Interviewer: The target is a bacterial ferrous iron transporter FeoA-like domain-containing protein: MADAVPGKKYRIIKIDSGCRLNSRLCAMGFIPGEIFYVSGASRGGPLCVFIKGTKFAIGKGMAEKIQIREI

The starting antibody Fv, with heavy (HC) and light (LC) chains each numbered sequentially, is: VH: QVQLQQSGAEVMKPGASVKISCKGTGYTFTFFSMEWVKQRPGHGLERIGEIPPELDQVNYNEKFRGKATFTADKSSKTAYMQLSSLTSEDSAVYYCARFVGGYGTDGYWGQGTSVTVSS VL: DVLMTQTPLSLPVSLGDQASISCRSSQSLFRINGYNDLEWYLQKPGQSPKLLIYKASNRASGVPDRFSGSGSGTDFTLKISRVEAEDLGVYYCFQTSHSPYTFGGGTKLEIK

Computed backbone of the complex, before any changes:
């Protein structure tokens, strides 16, 4: 997820630590199979994403744990 | 075409402030943070920091905190850097830069803005 | 701050030569995800810097394949297999693993 491109859509493939350790993130819709849209990026700061119509800021450390595929 | 157009050269007196602009065209301005880089002869390149327009969260290299202030105007697609309390050490060429996802596959830089601080 | 040390400071070459530029970091740039956060830039006289290599070894869009990057951890190398006149200028390495992100001091590639 850390290399995701603004203006593109992606599908979440898996979360390396799983939903047990990231239960709040998964409850917000960051789960395998969900589609998200990248609306903002910074080099050292967070990504801004939309998932299920809600905007989130995802730090680069957390984004590195999320495997994705462009759709 | 992505273009970053910077404001023109500035000649300033010590103690003054200057505001440099960088207008981004050919892309969705809010998708990418704007980075600022200083190039002083004999000192190479120094990254000052970045402003992500989407997040209202400015990141400075601590060396430049209090010296540089970043702002952005989404409606005019323009990023700004203000340099305060100018000294001769602030004489440099200043660049804005923007990178696309996959970071670095298509880097874009402004043409540079020369700031000269003379007594 | 991570210190980025480039060698040589100046590299005189003849056109068609192979050139090799070294960059050493004071801390490892290797990420757990398997990448090194190291970029190479070329600044030609009177121009803005231009990205050549990202993540230590990937060529940026439009960069000729005579440019190659290698290395991991703290030691990185940029190689130019056959130097052309358009390759002349100052080369900078740049790390984005540790805030603040820092440039190397530069290596000037010039004609003998």
């Amino acid at each position: 997820m850390a290399d995701a491109v603004p203006g593109k859509k992606y599908r979440i493939i898996k979360i390396d630590s799983g939903c047990r350790l990231n239960s709040r993130l998964c409850a917000m819709g960051f789960i395998p199979g969900e589609i998200f849209y990248v609306s903002g990026a910074s080099r050292g700061g967070p990504l801004c994403v939309f998932i299920k119509g809600t905007k989130f800021a995802i730090g680069k450390g957390m984004a590195e744990k999320i495997q994705i595929r462009e759709i | 075409q992505v273009q970053l157009q910077q404001s023109g050269a500035e000649v300033m007196k010590p103690g003054a402030s200057v505001k440099i602009s960088c207008k981004g065209t050919g892309y969705t301005f809010t998708f990418f943070s704007m980075e600022w880089v200083k190039q002083r002869p004999g000192h190479g390149l120094e990254r000052i920091g970045e402003i992500p327009p989407e997040l209202d969260q400015v990141n400075y290299n601590e060396k430049f905190r209090g010296k540089a202030t970043f702002t952005a105007d989404k409606s005019s697609k323009t990023a700004y850097m203000q340099l305060s309390s100018l000294t001769s050490e602030d004489s440099a060429v200043y660049y804005c830069a923007r990178f696309v996802g996959g970071y670095g596959t298509d880097g874009y830089w402004g043409q540079g803005t020369s700031v000269t601080v003379s007594s | 701050d991570v210190l980025m040390t480039q060698t040589p400071l100046s590299l005189p070459v003849s056109l068609g030569d192979q050139a090799s530029i070294s960059c050493r970091s004071s801390q490892s740039l290797f990420r757990i995800n398997g990448y090194n956060d190291l970029e190479w830039y070329l600044q030609k006289p009177g121009q803005s810097p231009k990205l050549l290599i990202y993540k230590a070894s990937n060529r940026a869009s439009g960069v000729p394949d005579r440019f190659s990057g290698s290395g991991s951890g703290t030691d990185f190398t940029l190689k130019i297999s056959r130097v052309e006149a358009e390759d002349l200028g100052v080369y900078y390495c740049f790390q984005t693993s540790h805030s603040p992100y820092t440039f190397g001091g530069g290596t000037k590639l010039e004609i003998k």

Designer: Every binding outcome here is computed from a predicted structure, so neither is measured.

Interviewer: What do HC Gln57Ser and Phe99Trp do?

Designer: Predicted affinity is essentially unchanged, so the starting design remains the running best. In CDR-H3, the larger tryptophan extends phenylalanine's contact with target Arg43 to Ala41 and Ser42. HC position 57 only grazes target Pro46 with either side chain.

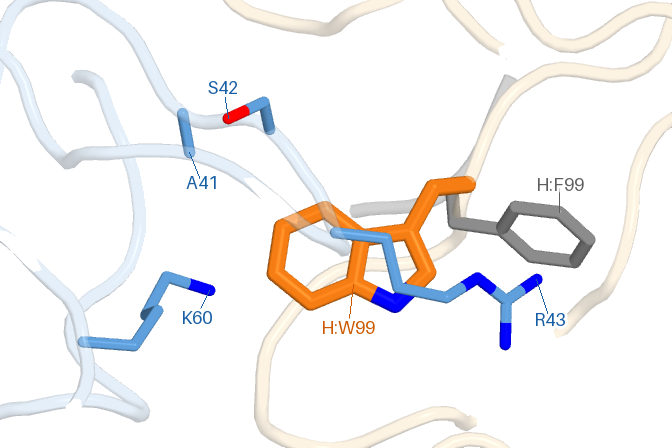
HC Phe99Trp near target Ala41, Ser42 and Arg43, with the old side chain gray, the new one orange and target residues blue. Here and below, any dashes link polar atoms that lie close in one sampled model; only those that persist from model to model count as bonds in the text.

Interviewer: What about HC Phe31Arg, Pro52Leu and Gln57Ser?

Designer: This variant ranks better and becomes the running best. In CDR-H1, HC Arg31 gives up target Gly7 but adds a hydrogen bond to Tyr37, keeping the backbone bond with Ala41. In CDR-H2, leucine lies against target Gly40, Ala41 and Ser42, where proline hardly reaches, and serine settles against target Pro46. Fuller coverage may help, though no single replacement can be credited.

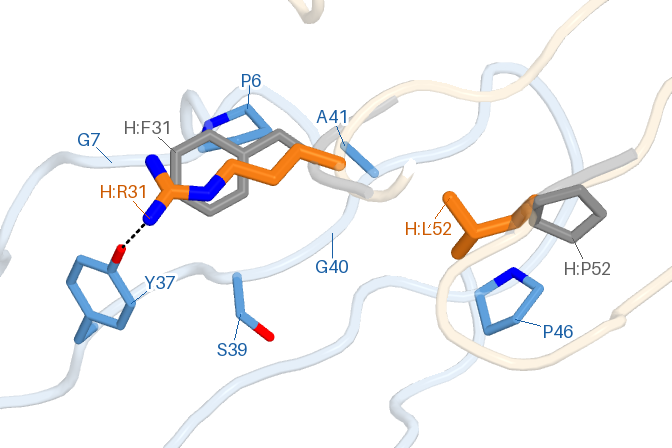
HC Phe31Arg and Pro52Leu beside target Pro6, Tyr37, Ser39, Gly40 and Ala41.

Interviewer: And LC Arg31Gly with Tyr101Trp?

Designer: Predicted affinity decreases sharply. In the running best, LC Arg31 forms a salt bridge with Glu64 on a target helix, while LC Tyr101 rests on target Arg43 and Gly44 and hydrogen-bonds to Lys60. Glycine has no charge and tryptophan no hydroxyl, but the variant cannot be placed reliably, so its contacts are unknown.

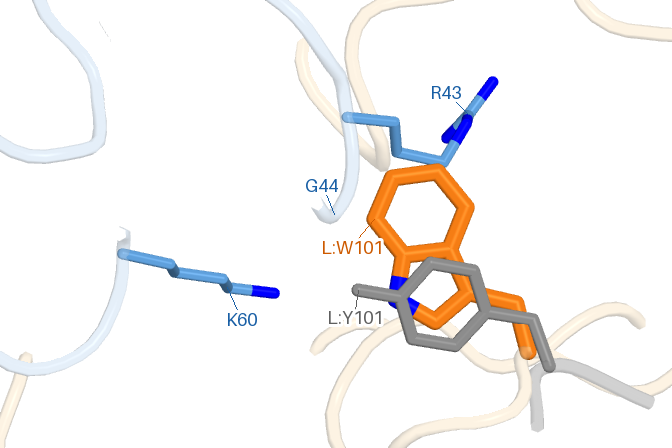
LC Tyr101Trp, overlaid on the earlier design's pose, with target Arg43, Gly44 and Lys60.

Interviewer: How does HC Phe99Trp fare alongside LC Asp37Asn?

Designer: It is predicted to bind more tightly, and both replacements carry forward. Either ring covers target Ala41 through Arg43, and LC position 37 makes no lasting contact. Elsewhere, HC Glu54 and LC Tyr101 gain hydrogen bonds to the target backbone, and LC Ile32 meets target Glu64. The benefit may therefore be indirect.

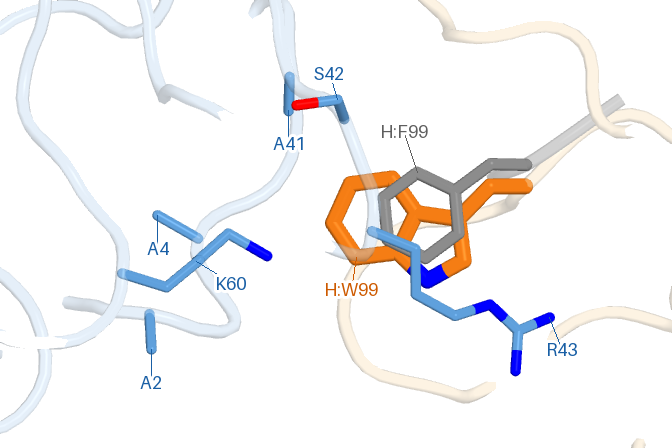
HC Phe99Trp with target Ala41, Ser42, Arg43 and Lys60.

Interviewer: What happens with HC Phe32Tyr and Glu54Ile?

Designer: The ranking is about level, and the running best stands. Both rings sit against target Pro6. Isoleucine still touches target Ser39 but loses glutamate's salt bridge to Lys55, hydrogen bonds to Ser39 and Gly40, and contact with Cys48. Perhaps those polar bonds barely repay the cost of shedding water.

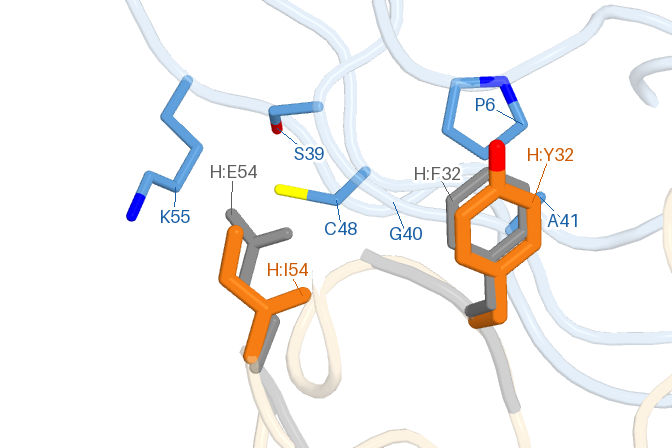
HC Glu54Ile and Phe32Tyr near target Pro6, Ser39, Cys48 and Lys55.

Interviewer: What about HC Leu52Ile and Leu55Val?

Designer: They are expected to reduce affinity greatly. HC Ile52 keeps target Ser42 but loses Ala41, while HC Val55 loses target Pro46 and only brushes Cys48. Both new side chains branch close to the backbone, which suggests that this part of CDR-H2 needs reach and shape as well as hydrophobicity.

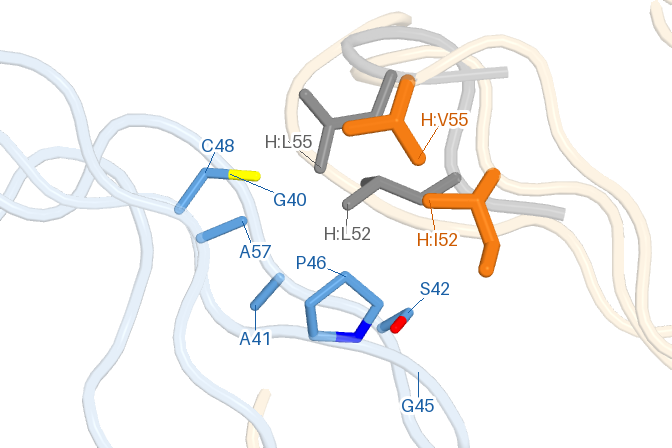
HC Leu52Ile and Leu55Val with target Ala41, Ser42, Pro46 and Cys48.

Interviewer: And HC Arg31Lys with Leu52Ala?

Designer: That is a much poorer predicted binder. Lysine preserves the charge but loses the hydrogen bond to target Tyr37 and the contact with Ser39. Alanine scarcely reaches target Ser42, whereas leucine covers both it and Ala41. Either loss could contribute.

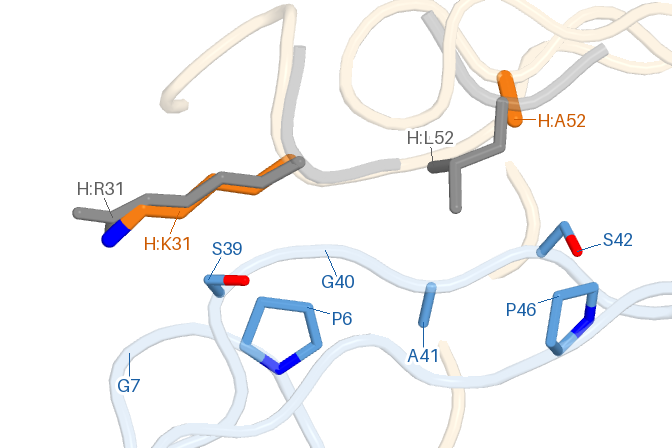
HC Arg31Lys and Leu52Ala beside target Pro6, Ser39, Ala41 and Ser42.

Interviewer: How do HC Arg31Tyr and Leu52Gly fare with LC Lys55Arg?

Designer: The variant ranks worse. Tyrosine picks up target Gly7 but lacks the bond to Tyr37, and glycine leaves no side chain to cover target Ala41 and Ser42. LC Arg55 maintains the salt bridge to target Asp3, so the HC replacements seem the likelier cause.

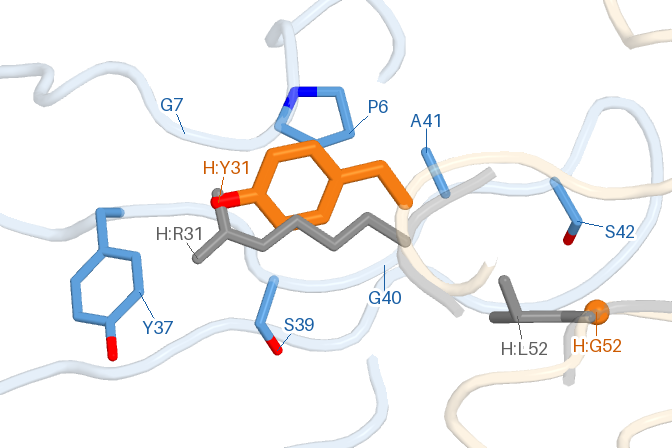
HC Arg31Tyr and Leu52Gly near target Gly7, Tyr37, Ala41 and Ser42.

Interviewer: What comes of HC Leu52Asp, Glu54Ile and Trp99Phe?

Designer: It is predicted to bind far more weakly, and no dependable binding arrangement emerges. Aspartate would put a charge where leucine lies against target Ala41 and Ser42. That is a plausible culprit, since HC Ile54 and Phe99 are each tolerated in other designs.

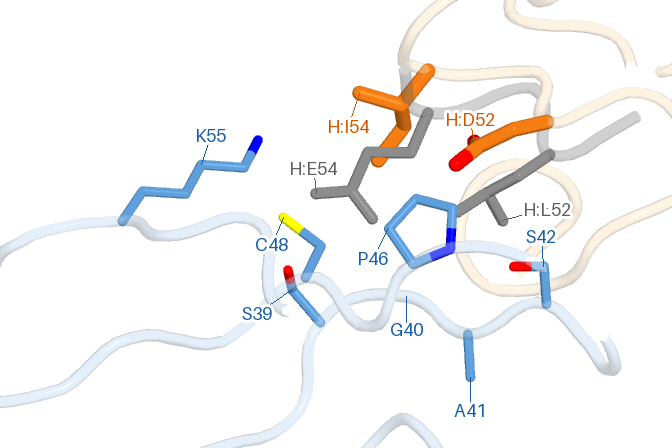
HC Glu54Ile and Leu52Asp, overlaid on the earlier design's pose, with target Ser39, Ala41, Ser42 and Lys55.

Interviewer: What about HC Phe32Tyr, Glu54Ile, Tyr103Arg and Gly107Val?

Designer: Predicted affinity increases, making this the running best. HC Tyr32 and Ile54 again meet target Pro6 and Ser39, respectively. That pair is neutral by itself, which points to the two CDR-H3 replacements, at least in this combination. Yet HC position 103 has no stable contact before or after, and HC Val107 merely skims target Arg43, so the contacts do not explain the gain.

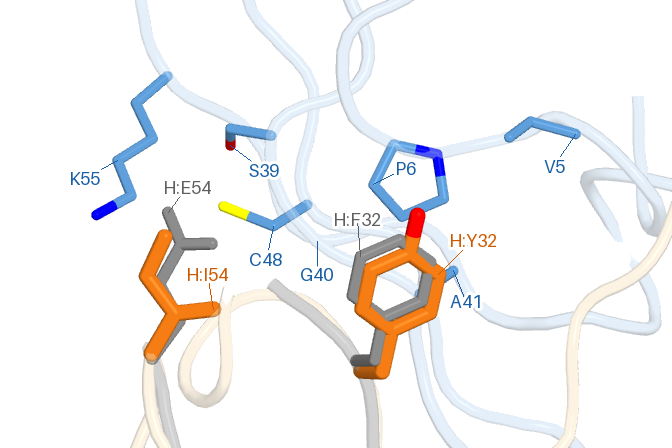
HC Glu54Ile and Phe32Tyr with target Val5, Pro6, Ser39 and Lys55.

Interviewer: And HC Arg31His, Leu52Ile, Trp99Phe and Val107Leu?

Designer: This ranks far worse, with no trustworthy placement on the target. Histidine is shorter than the arginine that reaches target Tyr37, while isoleucine and phenylalanine reshape the surface facing target Ala41 through Arg43. Leucine adds bulk near that same Arg43. Their effects cannot be separated.

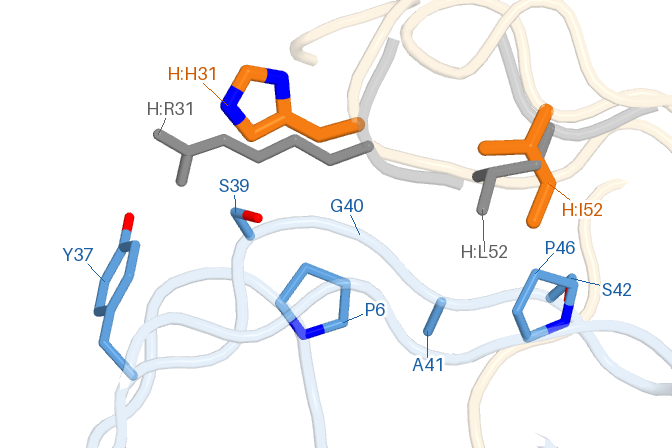
HC Arg31His and Leu52Ile, overlaid on the earlier design's pose, near target Tyr37, Ser39, Ala41 and Ser42.

Interviewer: What do LC Arg31Lys, Ile32Val, Lys55Asn and Phe94Ser do?

Designer: They are expected to reduce affinity substantially. LC Lys31 still pairs with target Glu64, but the shorter valine loses its contact there. Asparagine removes the CDR-L2 salt bridge to target Asp3, whose backbone bond with HC Gly102 also disappears. Serine drops a glancing contact with target Arg43. Releasing Asp3 may account for part of the decline.

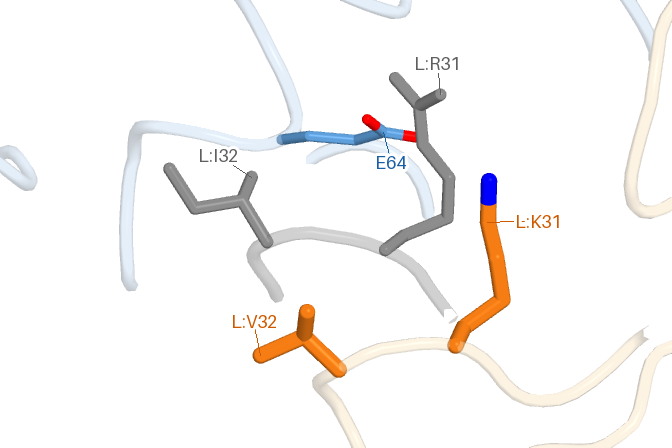
LC Arg31Lys and Ile32Val beside target Glu64.

Interviewer: How about HC Arg31Tyr, Ser57Phe and Gly104Tyr?

Designer: Predicted affinity holds roughly steady, and nothing carries forward. Here HC Tyr31 reproduces arginine's contacts, including the hydrogen bond to target Tyr37, so a positive charge seems dispensable. Phenylalanine adds target Gly45 to the Pro46 contact without evident benefit, and HC position 104 still makes no consistent contact.

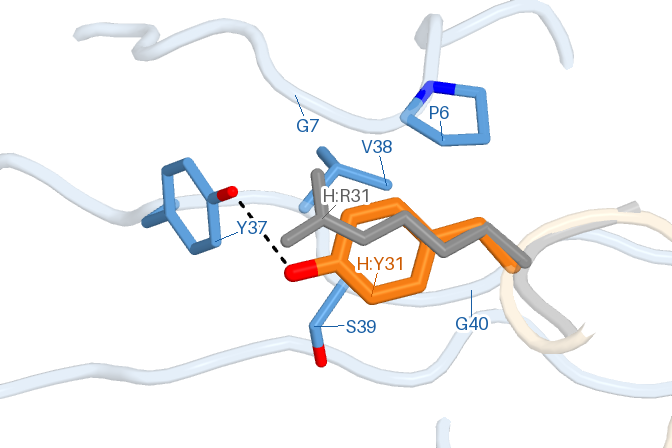
HC Arg31Tyr with target Pro6, Tyr37 and Ser39.

Interviewer: What happens with HC Ser33Trp and Glu50Arg?

Designer: Predicted affinity decreases steeply, and the complex is too uncertain to read. In the running best, HC Ser33 bonds backbone to backbone with target Ala41, while HC Glu50 hydrogen-bonds to the backbone of target Arg43, Gly44 and Gly45. Tryptophan probably crowds this loop, and arginine would bring a like charge beside Arg43.

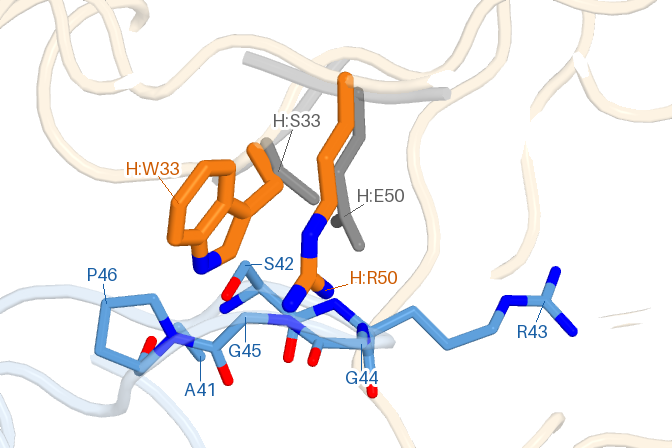
HC Ser33Trp and Glu50Arg, overlaid on the earlier design's pose, with target Ala41 through Pro46.

Interviewer: And HC Gly102Lys with LC Tyr101Asn?

Designer: The result is a far poorer predicted binder. Lysine loses glycine's backbone bond with target Asp3 and only grazes Val5, perhaps because that bond needs glycine's flexibility. In CDR-L3, asparagine retains neither tyrosine's contact with target Arg43 and Gly44 nor its hydrogen bond to the Arg43 backbone.

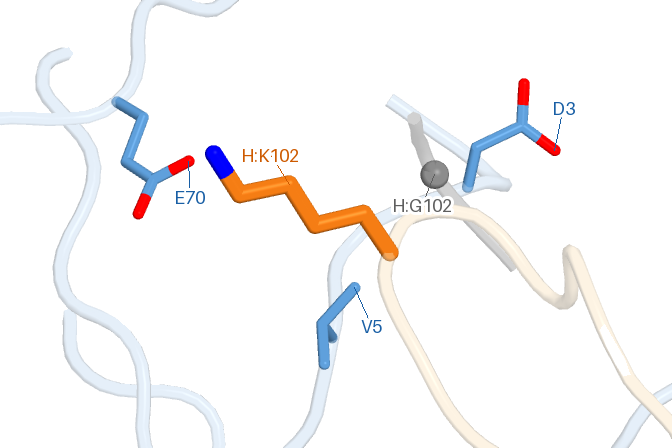
HC Gly102Lys near target Asp3, Val5 and Glu70.

Interviewer: What about HC Glu50Gly and Trp99Tyr, plus LC Arg31Leu and Ile32Thr?

Designer: This variant is predicted to bind much more weakly. Glycine removes glutamate's bonds to the target loop, tyrosine keeps target Arg43 but loses Ser42, and the salt bridge from HC Glu35 to Arg43 vanishes. The LC replacements largely release target Glu64, including its salt bridge. Several anchors appear to weaken together.

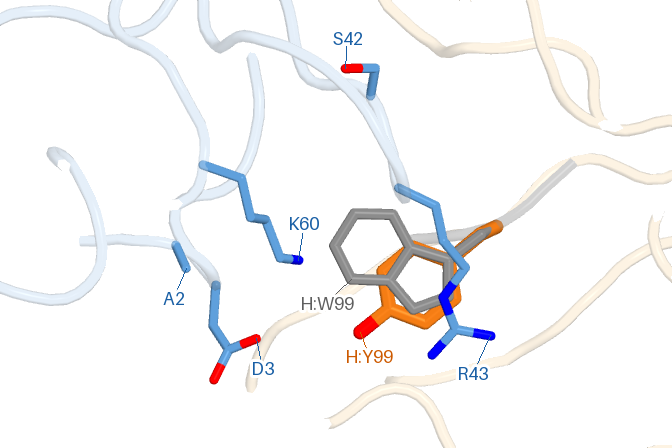
HC Trp99Tyr beside target Ser42 and Arg43.

Interviewer: How do HC Ser33Thr and Ser57Asp fare?

Designer: They rank far worse, leaving no reliable picture of the interface. HC Ser33 sits against target Ser42, so threonine's extra methyl might disturb the backbone bond with Ala41. Aspartate would also place a charge by the nonpolar target Pro46.

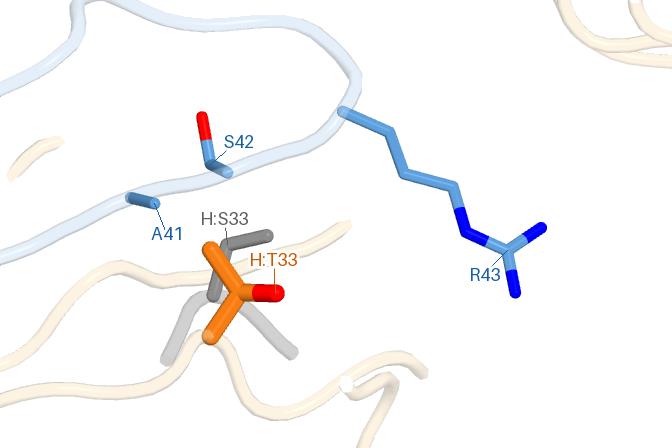
HC Ser33Thr with target Ala41, Ser42 and Arg43.

Interviewer: And HC Tyr32His and Ser33Thr with LC Arg31Ala?

Designer: Predicted affinity decreases greatly, again without a credible placement. Histidine offers target Pro6 a smaller, more polar ring, threonine may crowd target Ser42, and alanine cannot form the salt bridge to target Glu64. Any of these could contribute.

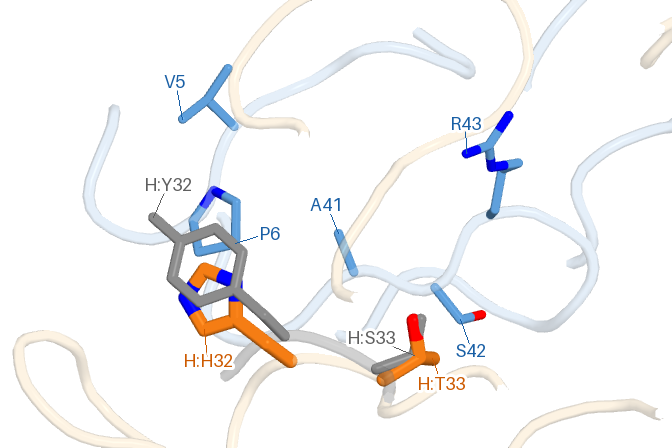
HC Ser33Thr and Tyr32His, overlaid on the earlier design's pose, near target Pro6, Ala41 and Ser42.

Interviewer: Which design is best overall?

Designer: It carries HC Phe31Arg, Phe32Tyr, Pro52Leu, Glu54Ile, Gln57Ser, Phe99Trp, Tyr103Arg and Gly107Val, plus LC Asp37Asn. It ranks far better than the start, with a confidently predicted interface. Its sequence is: VH: QVQLQQSGAEVMKPGASVKISCKGTGYTFTRYSMEWVKQRPGHGLERIGEILPILDSVNYNEKFRGKATFTADKSSKTAYMQLSSLTSEDSAVYYCARWVGGRGTDVYWGQGTSVTVSS VL: DVLMTQTPLSLPVSLGDQASISCRSSQSLFRINGYNNLEWYLQKPGQSPKLLIYKASNRASGVPDRFSGSGSGTDFTLKISRVEAEDLGVYYCFQTSHSPYTFGGGTKLEIK

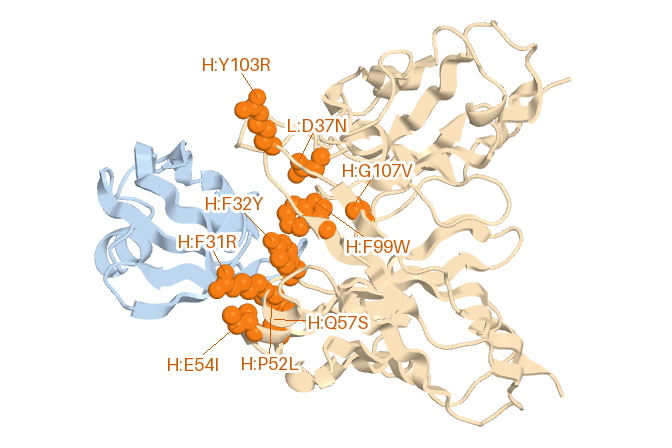
The final complex, with the target pale blue, the binder pale orange and side chains that differ from the start as orange spheres.

Interviewer: What does this target want from a binder?

Designer: The predictions favor an acidic, aromatic pocket around target Arg43. HC Glu35 and LC Glu39 supply salt bridges, HC Glu50 holds the loop backbone, and HC Trp99 and LC Tyr101 provide rings. Alongside, they favor a small serine at HC 33, leucines at HC 52 and 55, and arginine or tyrosine at HC 31 to reach target Tyr37. HC 54 tolerates glutamate or isoleucine. Further out, they favor positive side chains at LC 31 and 55, facing target Glu64 and Asp3, and glycine at HC 102.

Variants that enlarge HC Ser33, replace those leucines or HC Glu50, or remove the outer salt bridges all rank worse. Because the replacements come in groups, each preference is an inference, but these are the changes the predictions suggest avoiding.